# Editing a minibinder against exodeoxyribonuclease III

The starting design is a 66-residue minibinder built from beta strands. It has no reliably predicted position on its target, exodeoxyribonuclease III from Seriola lalandi dorsalis. Every structure and outcome here comes from computation, not from an assay.

Target: MERIDSSGSLPCGQMERDKNGRWIKIRFTVDKKQWTIMNVYAPNDEVERTQFIRTITHRGKDCDIIMGDFNLKQSTMDVNENCKWRQDMSRTVLQNLLSVNNLCDLWRHQHPKGRDYTRVQSHLGLIKRSRIDLVLVKKMMVGMFNTVRFNLNFLSDHAFIWVGVESKGEERGGVYGILMQTY

Starting binder: EPRVIYARYDDDRVTIEADPGVDVEFDPEAASLDIDKPSSVERFRVLIVLEDEDGNRSLLLFEYER

The two are predicted to dock like this:
């Protein structure tokens, strides 16, 4: 039974995470296939979020998946009627991140007209819902993924995001699931 | 029998829990997780918890199911 790896006091040199804890890039090798996944936690402040997205745009080229809390509302379909729709400069930089890295919003790709939400808030007696947690995948890989699912979690105001990956080419086929929750 | 690995990645705490039957190695320098499963394993889960100094958490669950 593995217990502790205590070597993590101050690693330098490999900058696969943000100094402010807002993103981390992790590689998974399963059955001799490598996956590169970036987890993000974007700032709530619009100006800081805009700069954050610009920063990670240049780190997304080797990522198969970028997922996490982007803290931005992309369209009016991504909010319910209790949310005020406002201008957000980070939308443009998100579109640039997608374009430069050949990524797409997987859930929106699978549900072009759908409405579903990852964040629930109560404000002045109204329930606000928004989809601000995203799974971004390489466009060429969209066919490898099963339907993205959001699972409610009453310990958090964010839903779990689950994405399944079909595995072929081994002696058996299988589905790898990647589930994410932010707090 | 679950395998639990504790590590640090800079100032973040990393906890990795893996179901029995899979070998998991985490390289904090490369931020790389290697999962080696026998072909007989039809289901396994690997849970990764990232926690920064302020207590913010990110959970990544890698799940395989045949």
């Amino acid at each position: 039974m593995e217990r502790i790896d205590s070597s993590g006091s101050l690693p330098c040199g490999q900058m696969e995470r943000d100094k402010n804890g807002r993103w981390i890039k992790i590689r998974f090798t399963v059955d001799k296939k490598q996956w590169t996944i970036m987890n993000v936690y974007a700032p709530n402040d619009e100006v800081e979020r805009t700069q954050f997205i610009r920063t990670i745009t240049h780190r997304g080229k080797d990522c198969d998946i970028i997922m996490g809390d982007f803290n931005l509302k992309q369209s009016t379909m991504d909010v319910n009627e209790n949310c005020k729709w406002r201008q957000d400069m980070s939308r443009t930089v998100l579109q640039n991140l997608l374009s430069v890295n050949n990524l797409c919003d997987l859930w929106r790709h699978q549900h072009p007209k759908g409405r579903d939400y990852t964040r629930v808030q109560s404000h002045l007696g109204l329930i606000k819902r928004s989809r601000i947690d995203l799974v971004l995948v390489k466009k060429m890989m969209v066919g490898m993924f099963n339907t993205v699912r959001f699972n409610l979690n009453f310990l958090s105001d964010h839903a779990f995001i689950w994405v399944g990956v079909e595995s072929k080419g081994e002696e058996r086929g299988g589905v790898y699931g990647i589930l994410m929750q932010t707090y | 029998e679950p395998r639990v690995i504790y590590a640090r990645y800079d100032d973040d705490r990393v906890t990795i829990e893996a179901d029995p039957g899979v070998d998991v190695e985490f390289d904090p320098e490369a931020a790389s997780l290697d999962i080696d499963k026998p072909s007989s394993v039809e289901r396994f889960r690997v849970l990764i918890v990232l926690e920064d100094e302020d207590g913010n958490r990110s959970l990544l669950l890698f799940e395989y199911e045949r």

Each trial edits the best design so far, and its edits carry forward only if they improve on it.

## Trial 1: Arg3Glu, Glu65Asp, Arg66Lys

These positions lie near the binder's two ends. Should this variant be a priority to make?

Result: No particular reason, as predicted binding is about the same. The binder still finds no clear place on the target.

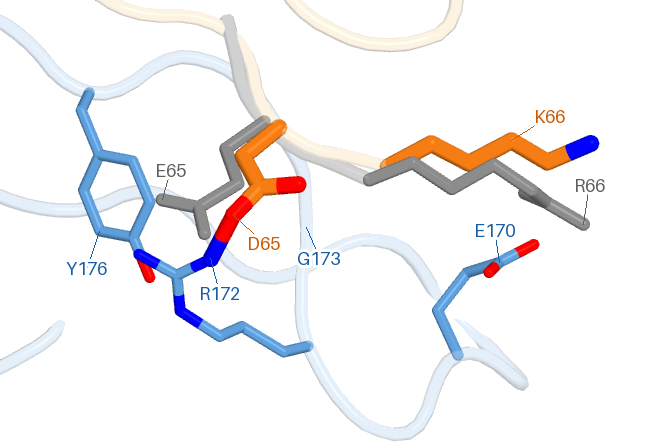
Arg66Lys and Glu65Asp near target Arg172 and Tyr176, with the old binder laid onto the new pose (old side chains gray, new orange, target residues blue). These views use one predicted model apiece and draw its polar contacts as dashes; some don't hold up in repeat predictions, and the text doesn't count them.

## Trial 2: Tyr6Pro, Leu33Ile, Glu42Arg

Tyr6 sits in strand 1, Leu33 in strand 4 and Glu42 in a loop. Do these edits weaken or strengthen the association?

Result: Neither, by prediction. Ile33 does lie against target Ile26 and Phe28, with backbone hydrogen bonds to target Arg27 and Thr29, but this brings no clear gain.

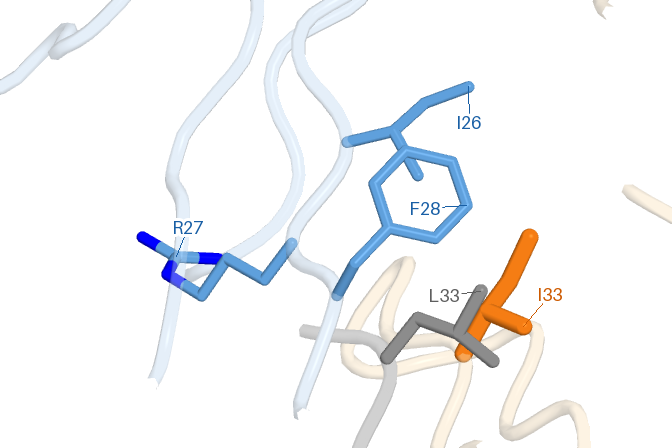
Leu33Ile with target Ile26, Arg27 and Phe28.

## Trial 3: Tyr9Trp, Asp34Thr

Strand 1 gets a larger ring and strand 4 loses a negative charge. What happens to binding?

Result: It is predicted to rise, and both edits carry forward. Trp9 rests against target Glu16 and Arg17, while Thr34 grazes target Thr29. The broader ring and threonine's preference for strands may both help.

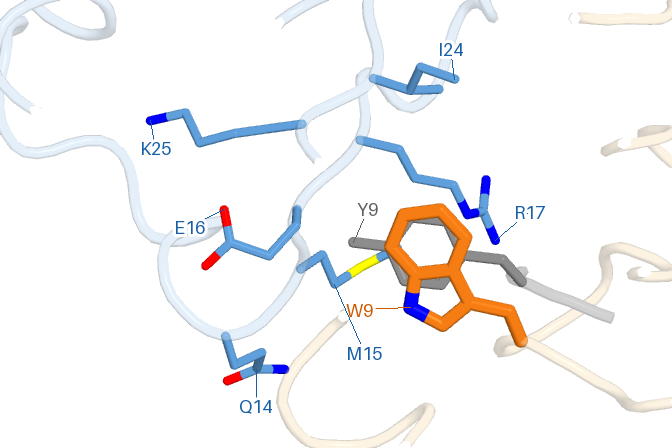
Tyr9Trp with target Glu16, Arg17 and Ile24.

## Trial 4: Asp10Ile, Leu33Asp, Leu59Tyr

Asp10 forms a salt bridge with target Arg17. Leu33 and Leu59, both in strands paired with the target, touch its Phe28 and Tyr183 respectively. Is the variant a weaker or stronger partner?

Result: Weaker in the prediction, with no dependable pose. Placing a charge beside target Phe28 is one plausible cause.

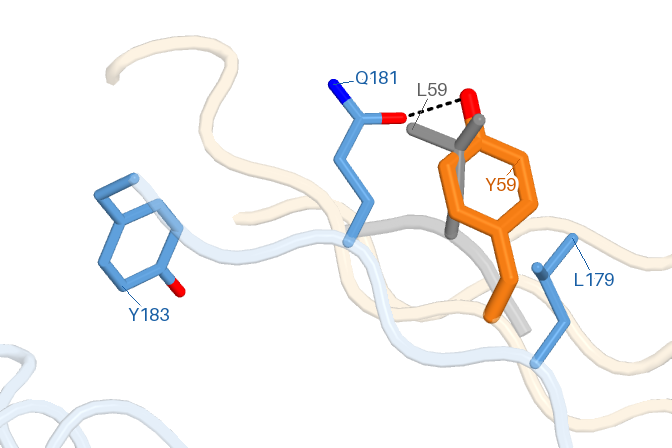
Leu59Tyr with target Leu179, Gln181 and Tyr183.

## Trial 5: Asp10Ile, Glu63Arg, Glu65Ile

Asp10 changes again, now with two strand 6 residues: Glu63 and Glu65, whose backbones bond to target Gly177 and Val175. Does this combination deserve priority?

Result: No, predicted binding falls sharply and the placement becomes uncertain. Replacing three acidic side chains may upset the charge match with the target.

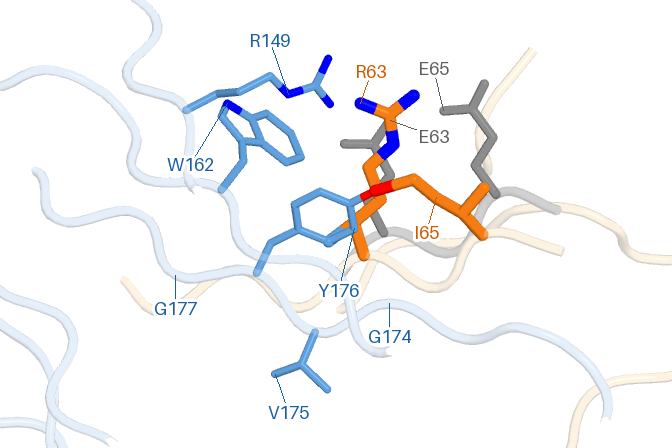
Glu63Arg and Glu65Ile with target Arg149, Trp162, Val175 and Gly177.

## Trial 6: Pro2Leu, Arg8Glu, Trp9Phe

Of these three, only Trp9 makes steady contact, with target Glu16 and Arg17. Does the association weaken or strengthen?

Result: The modelled association weakens, leaving no clear pose. Phenylalanine may cover too little surface, which would fit the earlier gain when tryptophan replaces tyrosine, though neither trial isolates position 9.

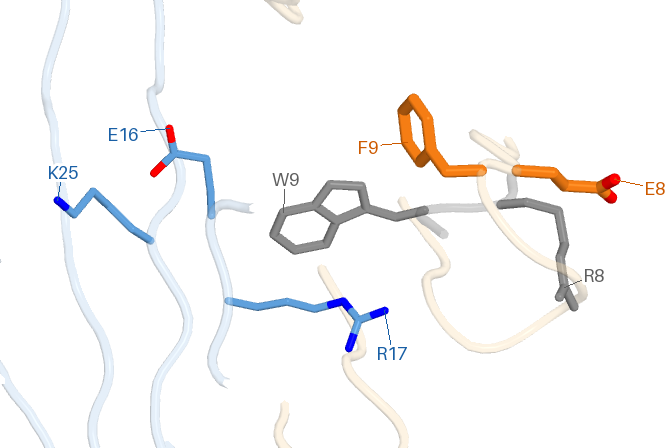
Trp9Phe and Arg8Glu, laid onto the earlier pose, with target Glu16, Arg17 and Lys25.

## Trial 7: Phe62Ser, Glu65Pro

Phe62 nestles among target Phe28, Val30, Tyr176 and Ile178, and Glu65 pairs with target Val175. How does binding respond?

Result: It is predicted to drop steeply, and no reliable pose remains. Serine probably leaves the hydrophobic patch uncovered, while proline, lacking a backbone NH, may disrupt strand pairing.

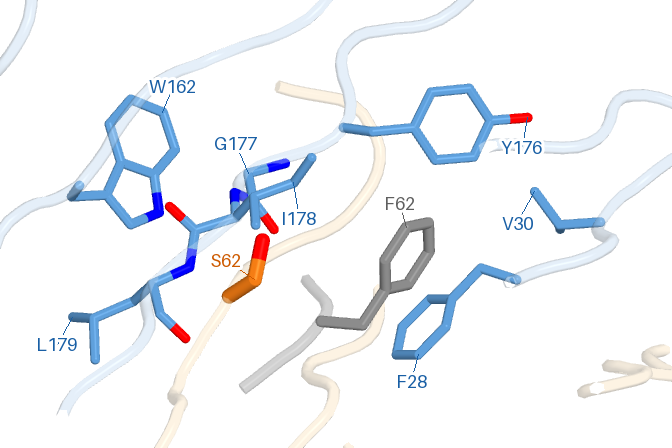
Phe62Ser, laid onto the earlier pose, with target Phe28, Val30, Tyr176 and Ile178.

## Trial 8: Asp10Met, Leu60Phe

Asp10 reaches target Arg17 from a loop, and Leu60 touches target Met180 from strand 6. Is this a weaker or stronger partner?

Result: Neither is predicted, so the edits are set aside. Phe60 adds contacts with target Ile24, Ile26 and Asn39, while Met10 gives up the salt bridge. Gain and loss may cancel.

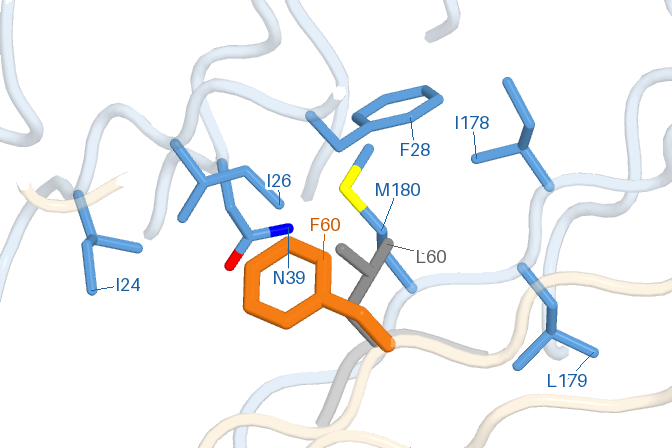
Leu60Phe with target Ile24, Ile26, Asn39 and Met180.

## Trial 9: Glu29Arg, Ile48Pro

Neither Glu29, in a loop, nor Ile48, in strand 5, touches the target consistently. Is this pair worth prioritizing?

Result: No, computed binding is far worse and the pose is unresolved. The contacts do not explain this, but proline within a strand may damage the binder's own fold.

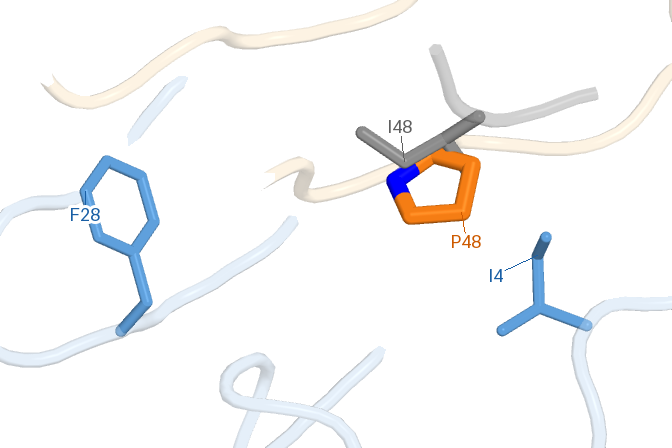
Ile48Pro with target Ile4 and Phe28.

## Trial 10: Leu61Met, Phe62Tyr

Leu61 pairs with and leans on target Leu179, while Phe62 occupies the hydrophobic patch. Do these edits loosen or tighten the association?

Result: They loosen it in the model, which loses a definite pose. Tyrosine's hydroxyl may be costly to bury, although the more flexible Met61 could also contribute.

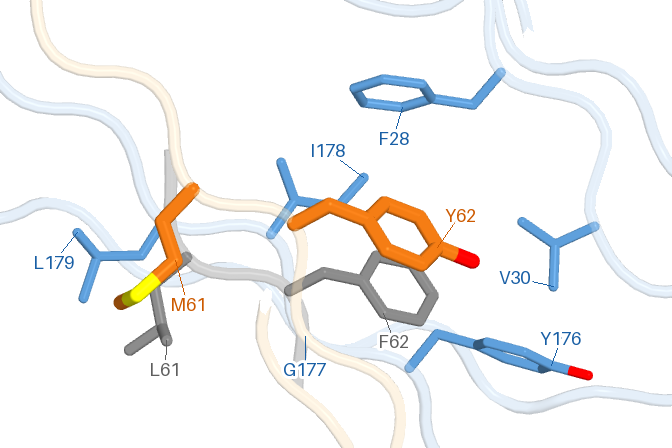
Phe62Tyr and Leu61Met with target Phe28, Val30, Ile178 and Leu179.

## Trial 11: Lys37Ile, Arg57Asp

Lys37, in a loop, forms a salt bridge with target Asp31. Arg57 bonds through its backbone to target Tyr183. Which way does binding move?

Result: Down, by prediction, with the binder's position now unclear. Losing the salt bridge may matter, as may aspartate's poor fit in strands.

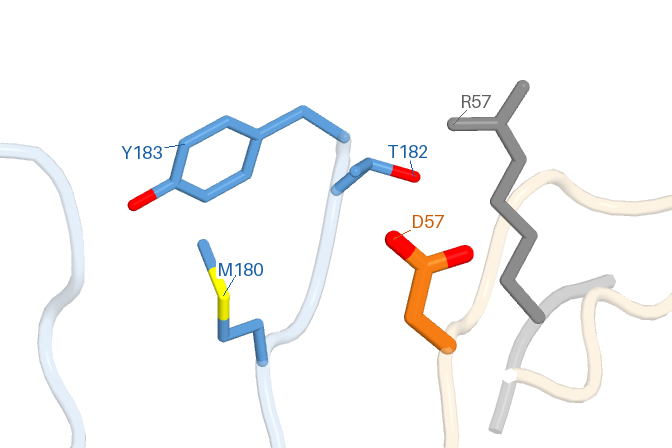
Arg57Asp with target Met180, Thr182 and Tyr183.

## Trial 12: Leu33Val, Leu50Ile

Leu33 touches target Phe28, and Leu50, in strand 5, touches target Ile24. Does the binder become a weaker or stronger partner?

Result: Stronger, as modelled, and both edits are kept. Val33 preserves leucine's contacts, while Ile50 shifts to target Ile26. Trp9 also reaches that residue, though Phe62 loses target Phe28. Beta-branched side chains favor strands and may steady the sheet.

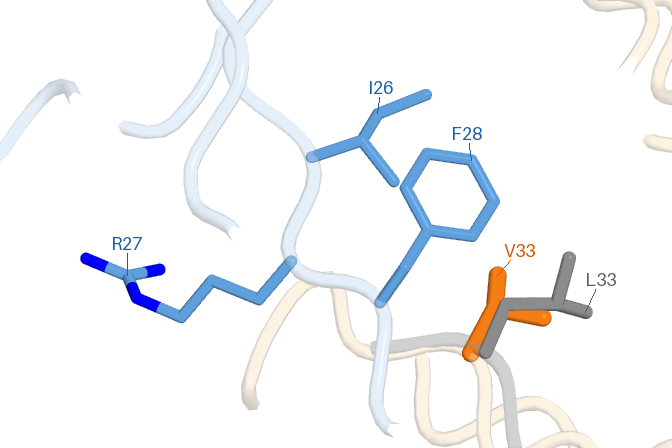
Leu33Val with target Ile26, Arg27 and Phe28.

## Trial 13: Ser32Ala

Ser32, in strand 4, lies against target Arg27. Should removing its hydroxyl be a priority?

Result: Not especially, since predicted binding hardly changes. Ala32 only brushes target Arg27. Strand 6 loses backbone bonds to target Leu179 and Gln181 but gains one to target Gly173, perhaps compensating.

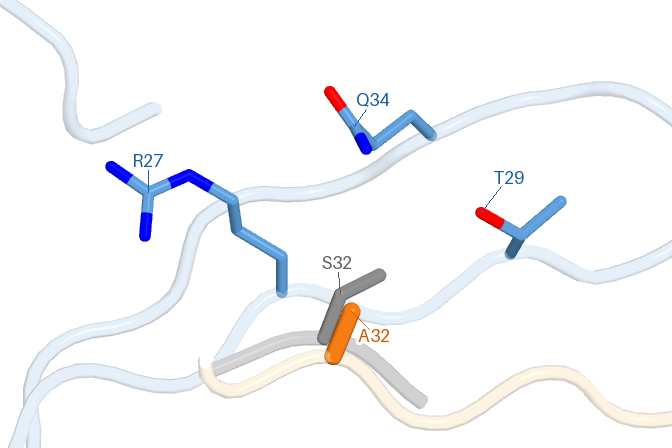
Ser32Ala with target Arg27, Thr29 and Gln34.

## Trial 14: Glu29Thr, Arg57Lys, Leu59Phe

Glu29 now grazes target Gln14, while Arg57 and Leu59 pair with target Tyr183 and Gln181. Is the association weakened or strengthened?

Result: Neither, as computed. Thr29 makes no lasting contact, Lys57 skims target Met180 through Thr182, and the Phe59 backbone bonds to target Ile178. Strand 6 seems to slide along its partner without benefit.

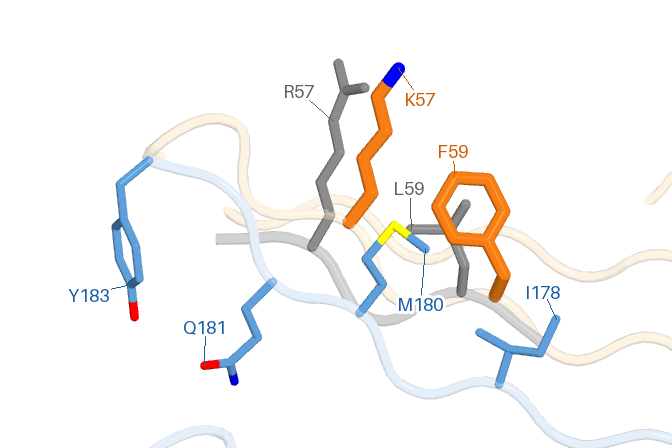
Leu59Phe and Arg57Lys with target Ile178, Met180, Gln181 and Tyr183.

## Trial 15: Leu60Phe

In the best design so far, Leu60 touches target Phe28 and Met180. What happens to binding with this edit alone?

Result: It is predicted to go up, and Phe60 stays. The ring keeps both contacts and adds target Ile26 and Asn39, probably filling the space better. In trial 8, Asp10Met or the different background may mask this benefit.

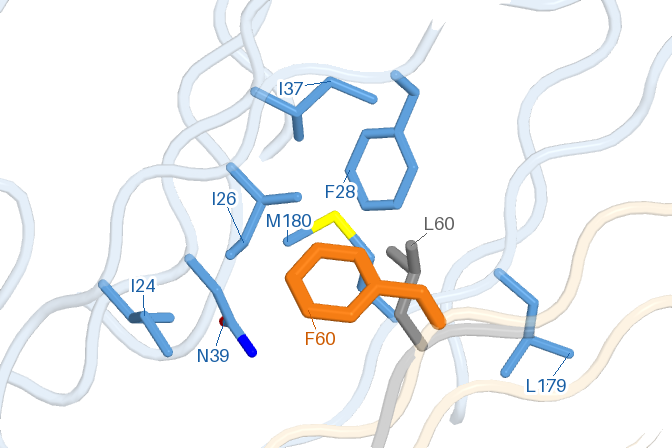
Leu60Phe with target Ile26, Phe28, Asn39 and Met180.

## Trial 16: Asn56Arg, Ser58Asn

Early in strand 6, Asn56 lightly touches target Tyr183 and Ser58 hydrogen-bonds to target Asn39. Do longer side chains make a weaker or stronger partner?

Result: A stronger one is predicted, and both edits carry forward. Arg56 bonds to the backbone of target Asn20 and Gly21 and touches target Tyr41 and Thr182. Asn58 keeps serine's bond, adds one to target Thr182 and meets target Ile24. The extra reach may secure this end of the strand.

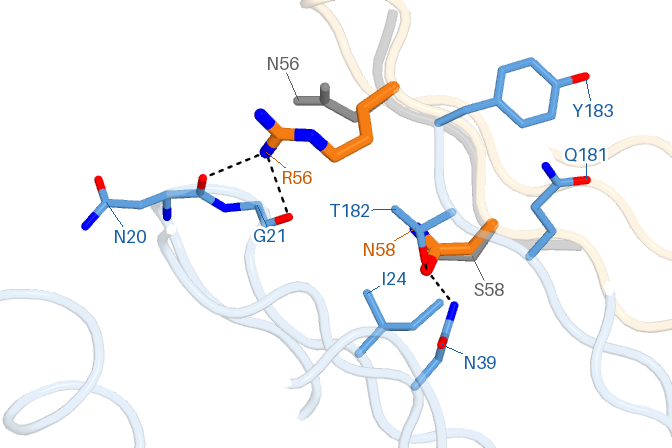
Asn56Arg and Ser58Asn with target Asn20, Gly21, Asn39 and Thr182.

## Trial 17: Ser32Arg, Phe44Tyr, Leu59Arg

These three strand residues rest against target Arg27, Tyr176 and Tyr183 respectively. How does binding change?

Result: Predicted binding rises, and all three edits are kept. Arg32 hydrogen-bonds to target Thr29, Tyr44 to target Asp31 and Arg59 to target Gln181. The backbones of binder Ile35 and Lys37 also bond to target Asp31. Together these bonds may outweigh the like charges now close together: Arg32 with target Arg27, and binder Asp36 with target Asp31.

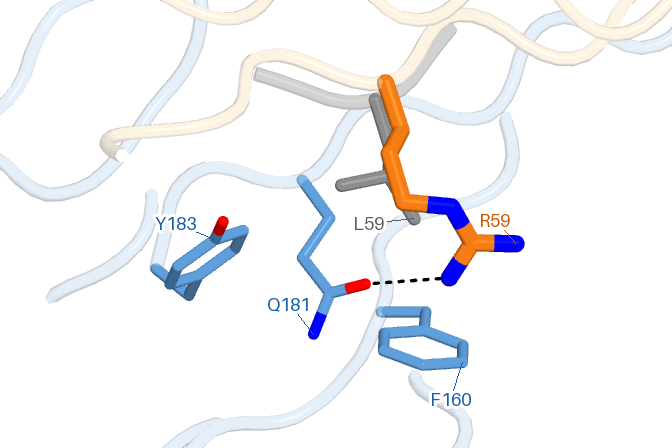
Leu59Arg with target Phe160, Gln181 and Tyr183.

## What this target wants

The design from trial 17 is the best overall, predicted to bind far better than the start.

Final binder: EPRVIYARWDDDRVTIEADPGVDVEFDPEAARVTIDKPSSVERYRVLIVIEDEDGRRNRFLFEYER

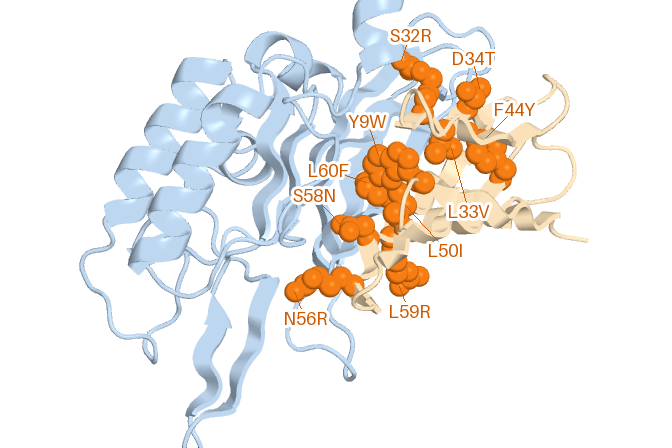
The final complex, with the target pale blue, the binder pale orange and side chains that differ from the start as orange spheres.

The predictions favor a binder that pairs backbone to backbone along two edges. Strand 4 follows target Arg27 through Asp31, and strand 6 follows target Val175 through Gln181.

Between those edges, they favor hydrophobic side chains. Phenylalanines at binder positions 60 and 62 cover target Ile26, Phe28, Val30, Ile178 and Met180, supported by the binder's beta-branched Val33 and Ile50. Binder Trp9 spreads a large ring across target Glu16, Arg17, Ile24 and Ile26.

Around this core, they favor polar groups with partners: binder Asp10 and Asp12 beside target Arg17, and hydrogen-bonding side chains at binder positions 32, 44, 58 and 59. Arg56 is less certain, since it keeps only its packing against target Gly21 in the final model. Among the retained edits, only Leu60Phe shows its benefit alone.

The warnings also come from grouped edits. The predictions disfavor proline at binder strand positions 48 and 65, polar replacements at 33 and 62, a smaller ring at 9, and removing or reversing several interface charges at once.